The target is UPF0235 protein Avin_03050.

Target sequence: MSWYRWDGEDLILACHLQPKASKDEFAGLHGERLKIRLTAPPVEGKANAHLLAFLAGVFGVPKSQVSLESGESNRQKRVRIRRPRQLPALPGLAPRPDA

Starting nanobody, numbered sequentially along the chain: EVQLVESGGGLVQPGGSLRLSCAASGRTFSINFMAWYRQAPGKGRELVAGIGRYGLAAYADSVKGRFTISRDNAKNTLYLQMNSLRPEDTAVYYCAATTSTDWERVVKSPDAYDYWGQGTLVTVSS

In silico complex, binder last:
């Protein structure tokens, strides 16, 4: 799937961030990216920290297991989730193959 | 364990609007996907719309652009805003919930749903 891949036990997400939203939520799949709305202000450090915290909660891991791999100053971000404990219902998202 | 209670049904003219609510109570932490189904007399239940815990929704083709599903996780409440209502929308509307995270099952099969409400009647007629 183009918007995510498994790298060993880790899940890599290609995200597109929309800050200043009314609530934190997934907003759909658009081509190669998972669109994510966040309530954080459009200040890069705050938006990034908010994104990682949101994804940690969704995938059931501590914040320390979620890291930004690229896109620190870009709305298009690549996020690594180390050993996710749960998966949300999203189109095409499947468990790690033959984990 | 989980109880679902629908409200907001009623009689409305074609072109009108209604907003349905579904209050969930009990062990609601385990619910990952919620949906509205409807059943017209003599017909099977059909999916109207469903929504995941984190906001992503799916709609039946017949209601796209007219109905909006939403969910307030803090209040454990599911909503359906129905606009531009047609006589064909007349049915008993049911709230349903599941612990499943399998997108394909939850958008395609009523068998995915563990909990059902008693229904609320929507009648669209002149």
């Amino acid at each position: 799937m183009s918007w995510y891949r498994w790298d060993g036990e880790d899940l890599i997400l290609a995200c597109h961030l929309q800050p200043k939203a009314s609530k934190d939520e997934f907003a759909g799949l658009h081509g190669e990216r998972l669109k994510i709305r966040l309530t954080a202000p459009p200040v890069e450090g705050k938006a990034n920290a908010h994104l990682l915290a949101f994804l940690a909660g969704v995938f059931g891991v501590p914040k320390s297991q979620v890291s930004l791999e690229s896109g620190e100053s870009n709305r298009q971000k690549r996020v690594r989730i180390r050993r996710p404990r749960q998966l949300p219902a999203l189109p095409g998202l499947a468990p790690r193959p033959d984990a | 364990e989980v109880q679902l209670v629908e409200s907001g049904g009623g009689l409305v003219q074609p072109g009108g609007s209604l907003r349905l609510s579904c209050a969930a109570s009990g062990r609601t932490f385990s619910i990952n996907f919620m949906a509205w189904y409807r059943q017209a007399p003599g017909k099977g239940r059909e999916l109207v719309a469903g929504i995941g815990r984190y906001g992503l929704a799916a709609y039946a083709d017949s209601v796209k652009g007219r109905f909006t599903i939403s969910r307030d996780n803090a209040k454990n409440t599911l909503y359906l805003q129905m606009n531009s209502l047609r006589p064909e929308d007349t049915a008993v509307y049911y709230c349903a919930a599941t612990t499943s995270t399998d997108w394909e099952r939850v958008v395609k099969s009523p068998d995915a749903y563990d909990y059902w409400g008693q229904g609320t009647l929507v009648t669209v007629s002149s």

Every structure and binding outcome here is a computed prediction, not a measurement.

How does the starting nanobody respond to F33W/Y54E/G55S/T101I?

Prediction: It ranks far worse. In the binder's CDR2 loop, Y54 originally lies against target F26, V58 and P88 and shares a backbone hydrogen bond with F26, while the other three positions only graze the target. The variant has no reliable pose. A charge on that nonpolar patch is a plausible cause, though the four substitutions cannot be separated.

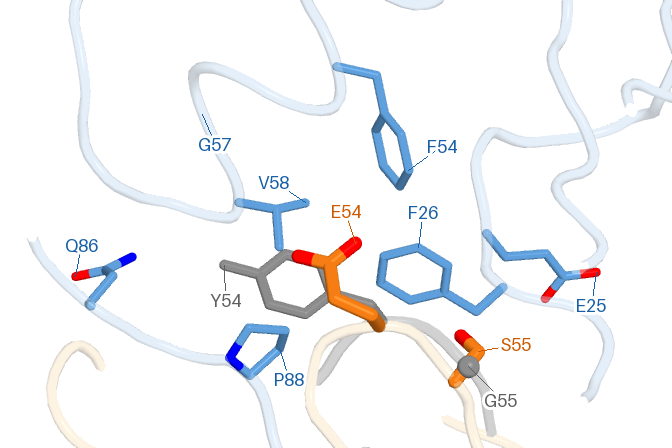
Y54E and G55S overlaid on the earlier pose near target F26, V58 and P88, with old side chains gray, new ones orange and target residues blue. Each close-up shows one of several predicted models, with close polar atoms joined by dashes; only those that persist from model to model count as bonds in the text.

What about Y54R alone?

Prediction: Binding is expected to fall sharply. With arginine replacing the ring that meets target F26, V58 and P88, the binder cannot be placed with confidence. A flexible, charged side chain probably suits these hydrophobic neighbors poorly.

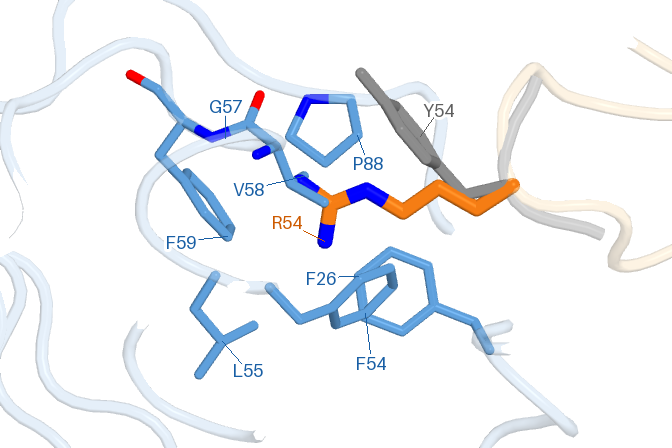
Y54R overlaid on the earlier pose beside target F26, F54, V58 and P88.

What does D102N do in CDR3?

Prediction: This design ranks better and becomes the current lead. Neither aspartate nor asparagine makes a lasting target contact, but nearby binder E104 gains a hydrogen bond to the backbone of target G92. Removing a negative charge may help the loop position E104.

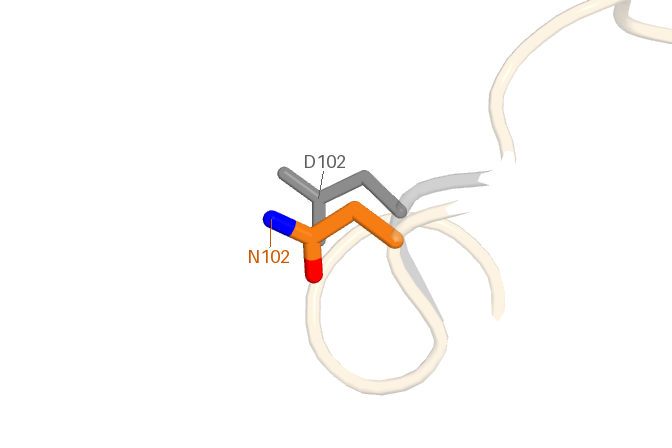
D102N, with no target residue close enough to draw.

How does the current lead take L56N in CDR2?

Prediction: The modelled interaction gets much weaker. Leucine rests against target F26, A27 and P91, whereas the asparagine variant has no dependable pose. A polar amide is probably a poor partner for these nonpolar residues.

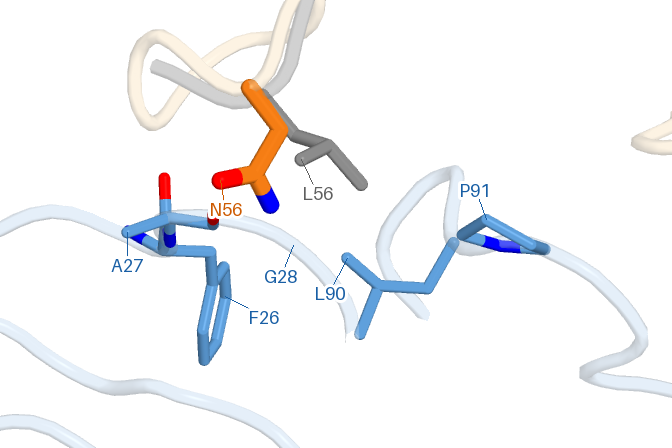
L56N overlaid on the earlier pose near target F26, A27 and P91.

And L56T?

Prediction: It ranks far below the current lead, with no convincing placement. Threonine is shorter than leucine, polar and branched near the backbone, so it may fail to cover target F26, A27 and P91.

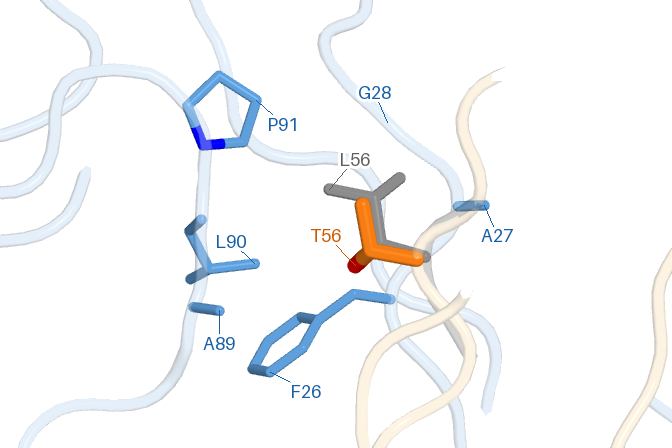
L56T overlaid on the earlier pose beside target F26, A27 and P91.

What happens with L56A?

Prediction: The substitution is expected to reduce affinity greatly. The pose again becomes uncertain, even though alanine is nonpolar. This suggests that position 56 needs enough length to reach target F26 and P91.

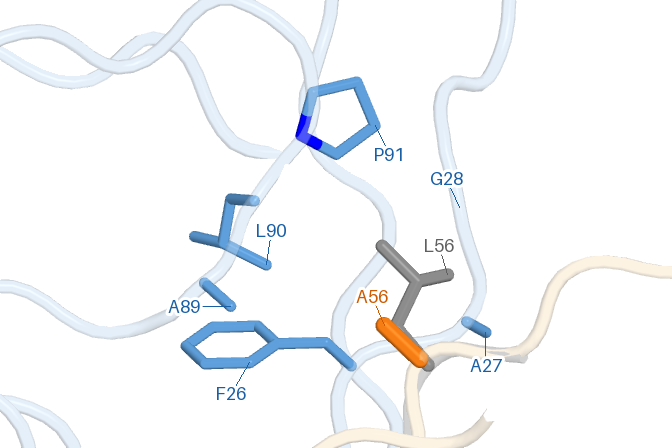
L56A overlaid on the earlier pose with target F26, A27 and P91.

How does F33N in CDR1 fare?

Prediction: The design ranks far worse. Binder F33 only brushes target A89, so direct contact hardly explains why the variant lacks a reliable pose. The ring may instead support the nanobody's own binding loops.

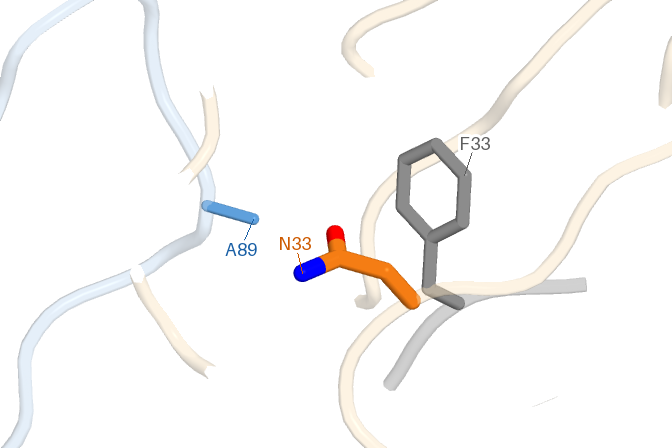
F33N beside target A89.

What is the effect of L56M?

Prediction: The modelled interaction gets stronger, and L56M joins D102N in the current lead. Methionine keeps the contacts with target F26 and P91, gives up A27 and reaches G28 and L90. Binder framework residue R71 also gains a backbone hydrogen bond to target K23. A longer, flexible hydrophobic chain seems to fit this surface better.

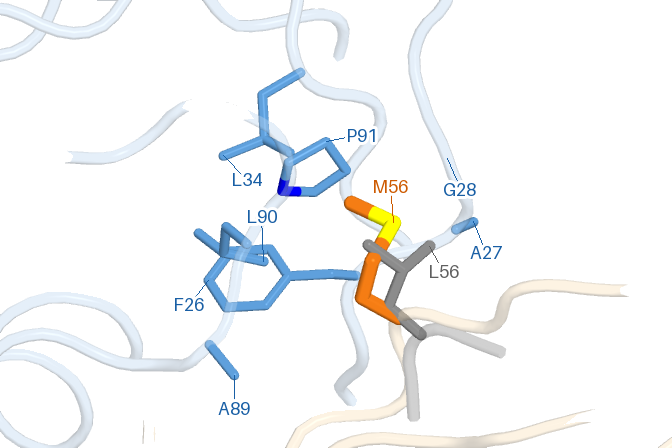
L56M among target F26, G28, L90 and P91.

Where does F33Y/Y54L/M56V/W103R land?

Prediction: It ranks far worse than the current lead. Three main contact residues change together, including binder W103, which lies along target A89, L90 and P91, and no clear pose remains. Smaller side chains and a new charge could all disrupt hydrophobic packing.

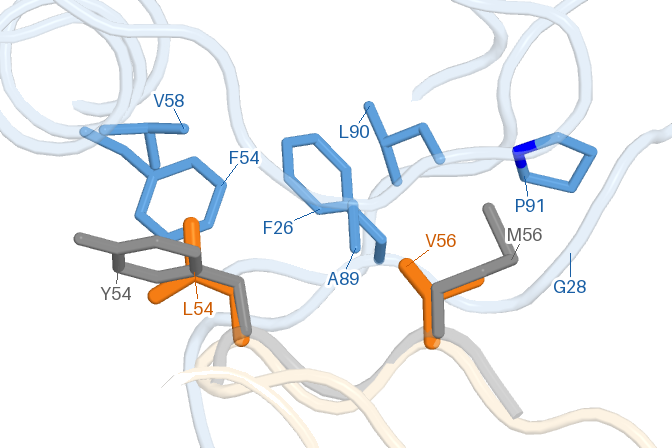
Y54L and M56V overlaid on the earlier pose near target F26, V58, L90 and P91.

What comes of G55V/T101Q/W103V/E104D?

Prediction: A large loss of affinity is expected, and the binder's placement is uncertain. Binder G55, T101 and E104 make only slight contact in the current lead. Losing the broad W103 ring over target A89, L90 and P91 is therefore a likely contributor, though this design does not isolate it.

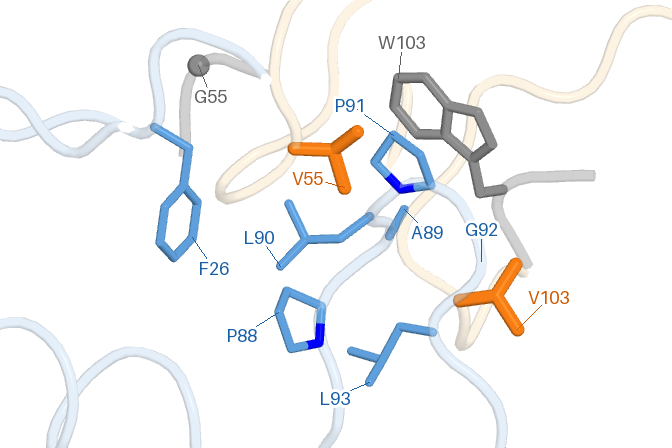
W103V and G55V overlaid on the earlier pose near target F26, A89, L90 and P91.

How about R53K/R105Y/D111E/D114A?

Prediction: Computed binding is improved, and all four substitutions enter the current lead. None of these positions touches the target consistently, before or after. The contacts do not explain the gain, and no single substitution can take the credit.

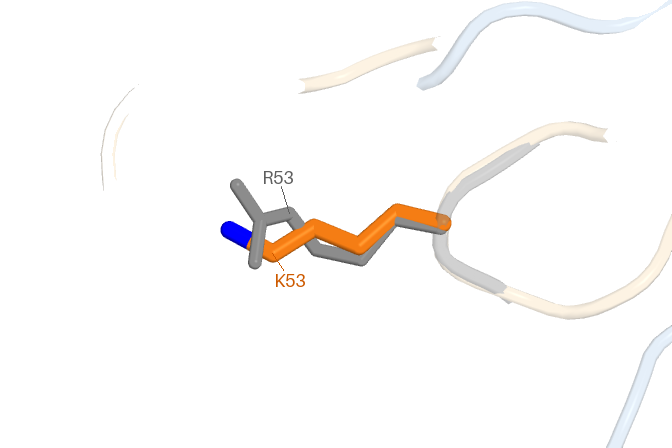
R53K, with no target residue near enough to show.

What does Y54L do by itself?

Prediction: The modelled interaction weakens greatly. In the current lead, binder Y54 nestles against target F26, F54, V58 and P88, while leucine yields no trustworthy pose. Hydrophobicity alone appears insufficient, perhaps because this patch favors a large, flat ring.

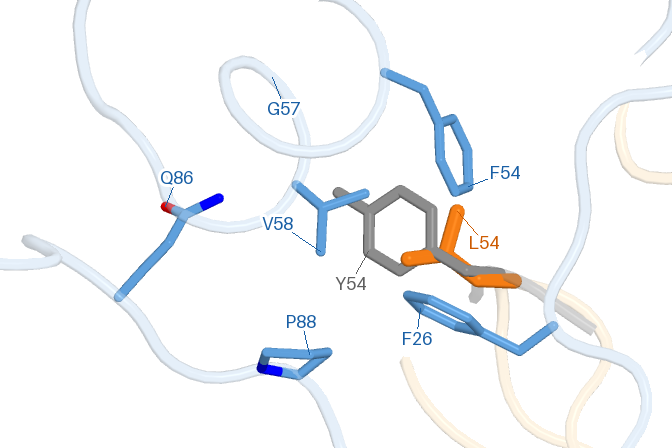
Y54L beside target F26, F54, V58 and P88.

How does Y54R/G55R/M56V/T101R compare?

Prediction: It ranks far worse, with no well-defined pose. The design puts three arginines near a largely nonpolar surface and shortens binder M56, which spans target F26, G28, L90 and P91. Y54R alone was very damaging earlier and may be enough to explain this.

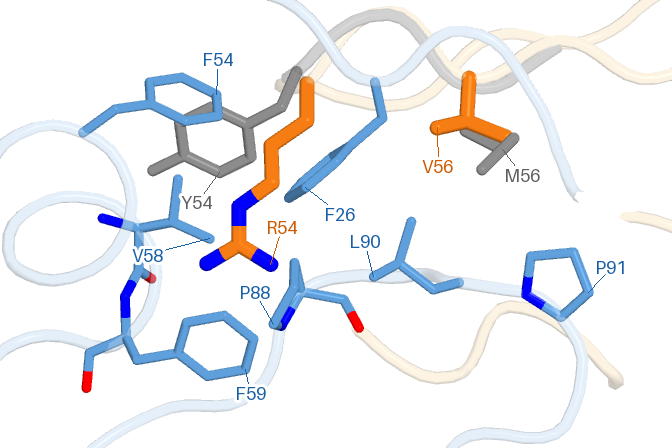
Y54R and M56V overlaid on the earlier pose near target F26, F54, V58 and P91.

What follows from F29S in CDR1?

Prediction: Computed binding is essentially unchanged, and the current lead keeps F29. Neither side chain holds a contact with the target, which may be why such a different residue is tolerated.

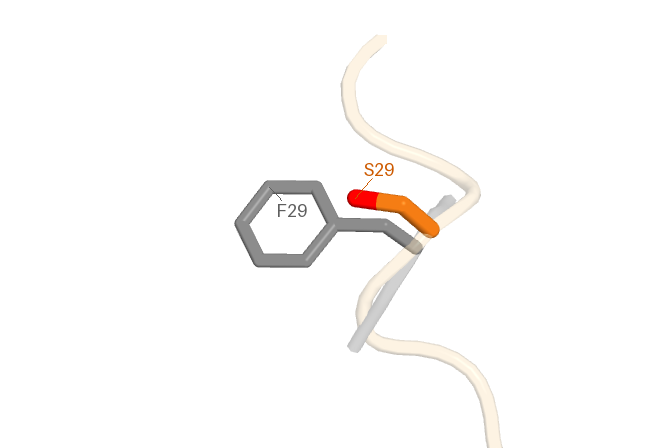
F29S, with no target residue within drawing range.

What happens with Y54V?

Prediction: Affinity is expected to drop steeply. Valine retains the backbone hydrogen bond with target F26 and still touches F26 and V58, but loses target F54 and P88. Binder M56 adds its own backbone hydrogen bond with F26. Backbone pairing apparently cannot make up for the ring's lost reach.

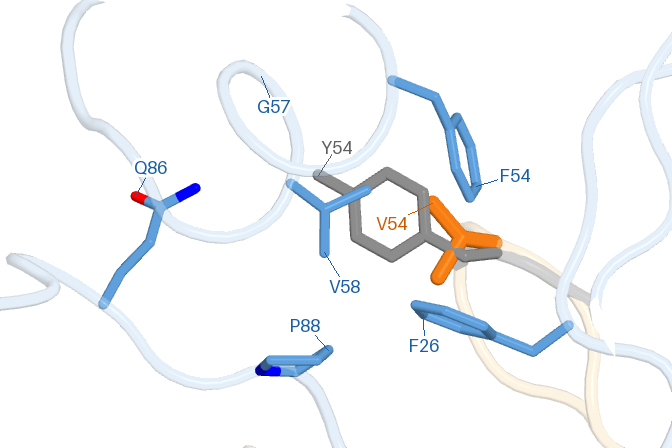
Y54V with target F26, F54, V58 and P88.

And Y54I?

Prediction: This design ranks far below the current lead. Isoleucine is one carbon larger than valine, yet gives no reliable pose. Like leucine and valine, it probably cannot reproduce the fit of an aromatic ring against target F26, F54, V58 and P88.

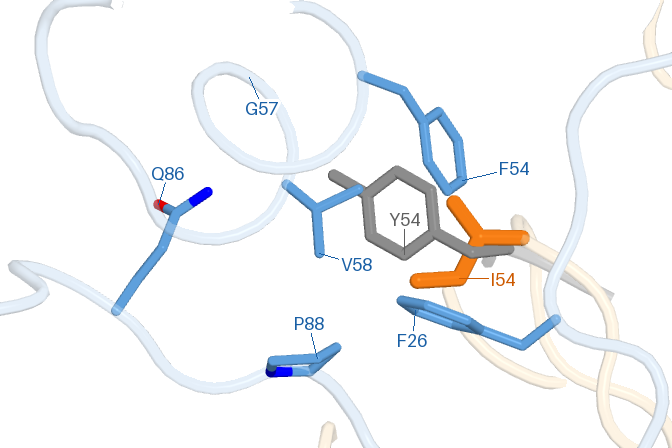
Y54I near target F26, F54, V58 and P88.

What is the result of F33I/Y54S/W103Y/E104T?

Prediction: The modelled interaction gets far weaker, and the pose is uncertain. The binder loses its F33 and Y54 rings, has a smaller ring at 103, and gives up the glutamate that hydrogen bonds to target G92. Any of these could contribute.

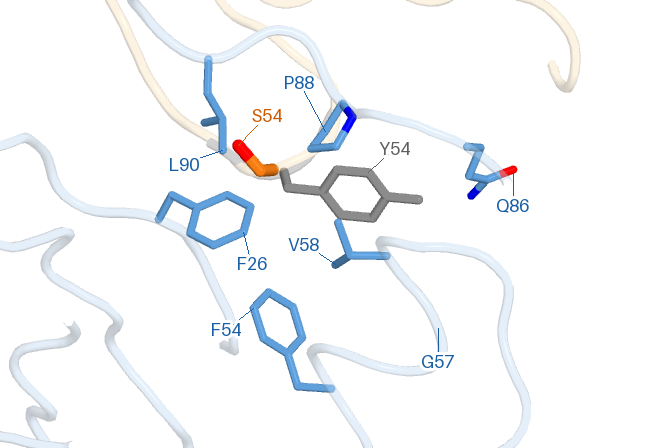
Y54S overlaid on the earlier pose beside target F26, F54, V58 and P88.

How does E111S in CDR3 fare?

Prediction: It ranks about the same, so the current lead retains E111. Neither residue engages the target steadily, and the charge here seems to matter little.

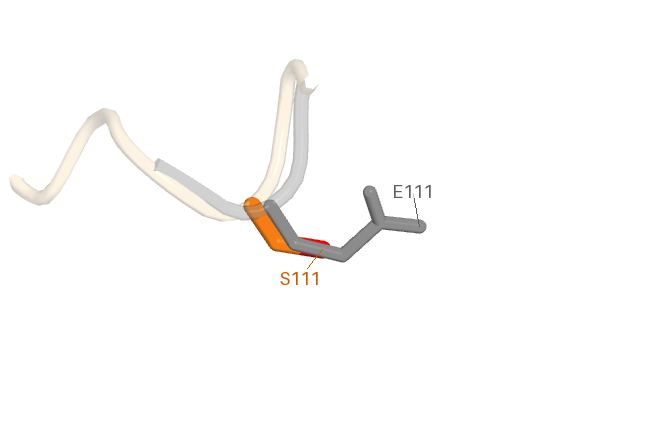
E111S, with no target residue close enough to appear.

What does E104T do alone?

Prediction: The substitution is expected to reduce affinity and is not kept. Binder E104 hydrogen bonds to the backbone of target G92, while threonine makes no lasting contact. It is probably too short to bridge the gap.

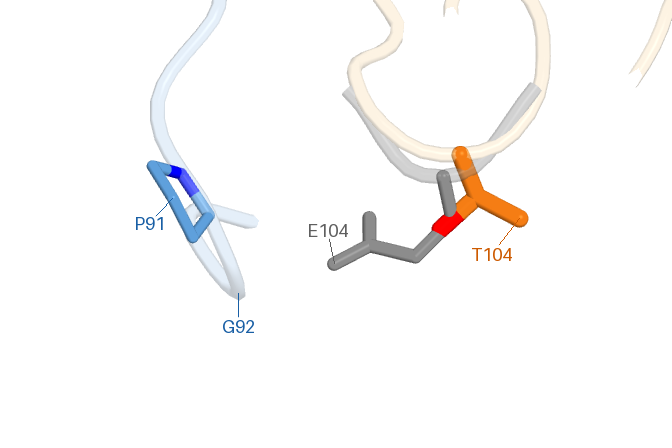
E104T near target P91 and G92.

The best design overall carries R53K/L56M/D102N/R105Y/D111E/D114A. It ranks far better than the starting nanobody, and its interface is predicted with confidence.

Final sequence: EVQLVESGGGLVQPGGSLRLSCAASGRTFSINFMAWYRQAPGKGRELVAGIGKYGMAAYADSVKGRFTISRDNAKNTLYLQMNSLRPEDTAVYYCAATTSTNWEYVVKSPEAYAYWGQGTLVTVSS

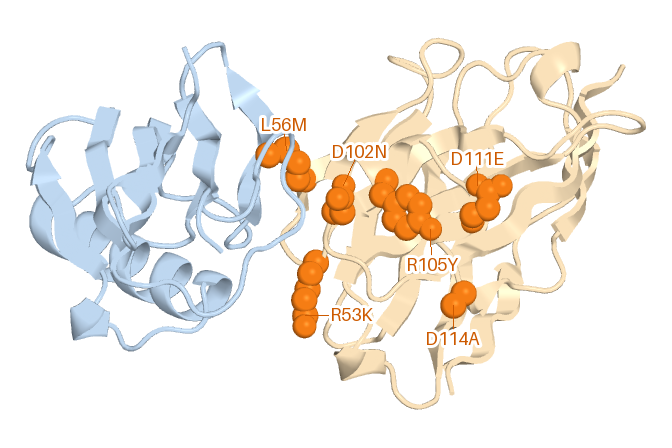
The final complex, with the target pale blue, the binder pale orange and side chains that differ from the start as orange spheres.

The predictions favor a binder that covers the target's hydrophobic surface around F26, F54, V58 and P88 to P91. Binder position 54 does best as tyrosine, which pairs its backbone with target F26 and extends its ring to target F54 and P88. Binder position 56 favors a long nonpolar side chain, with methionine ahead of leucine. Binder W103 covers target A89 to P91 and looks worth keeping, although it is only ever replaced alongside other residues.

Hydrogen bonds from binder E104 to target G92 and from binder R71 to target K23 complete the modelled interface. The predictions also favor binder F33 and N102, and K53, Y105, E111 and A114 as a group, despite little or no direct contact. They argue against charged or aliphatic residues at binder position 54, short or polar ones at 56, asparagine at 33 and threonine at 104.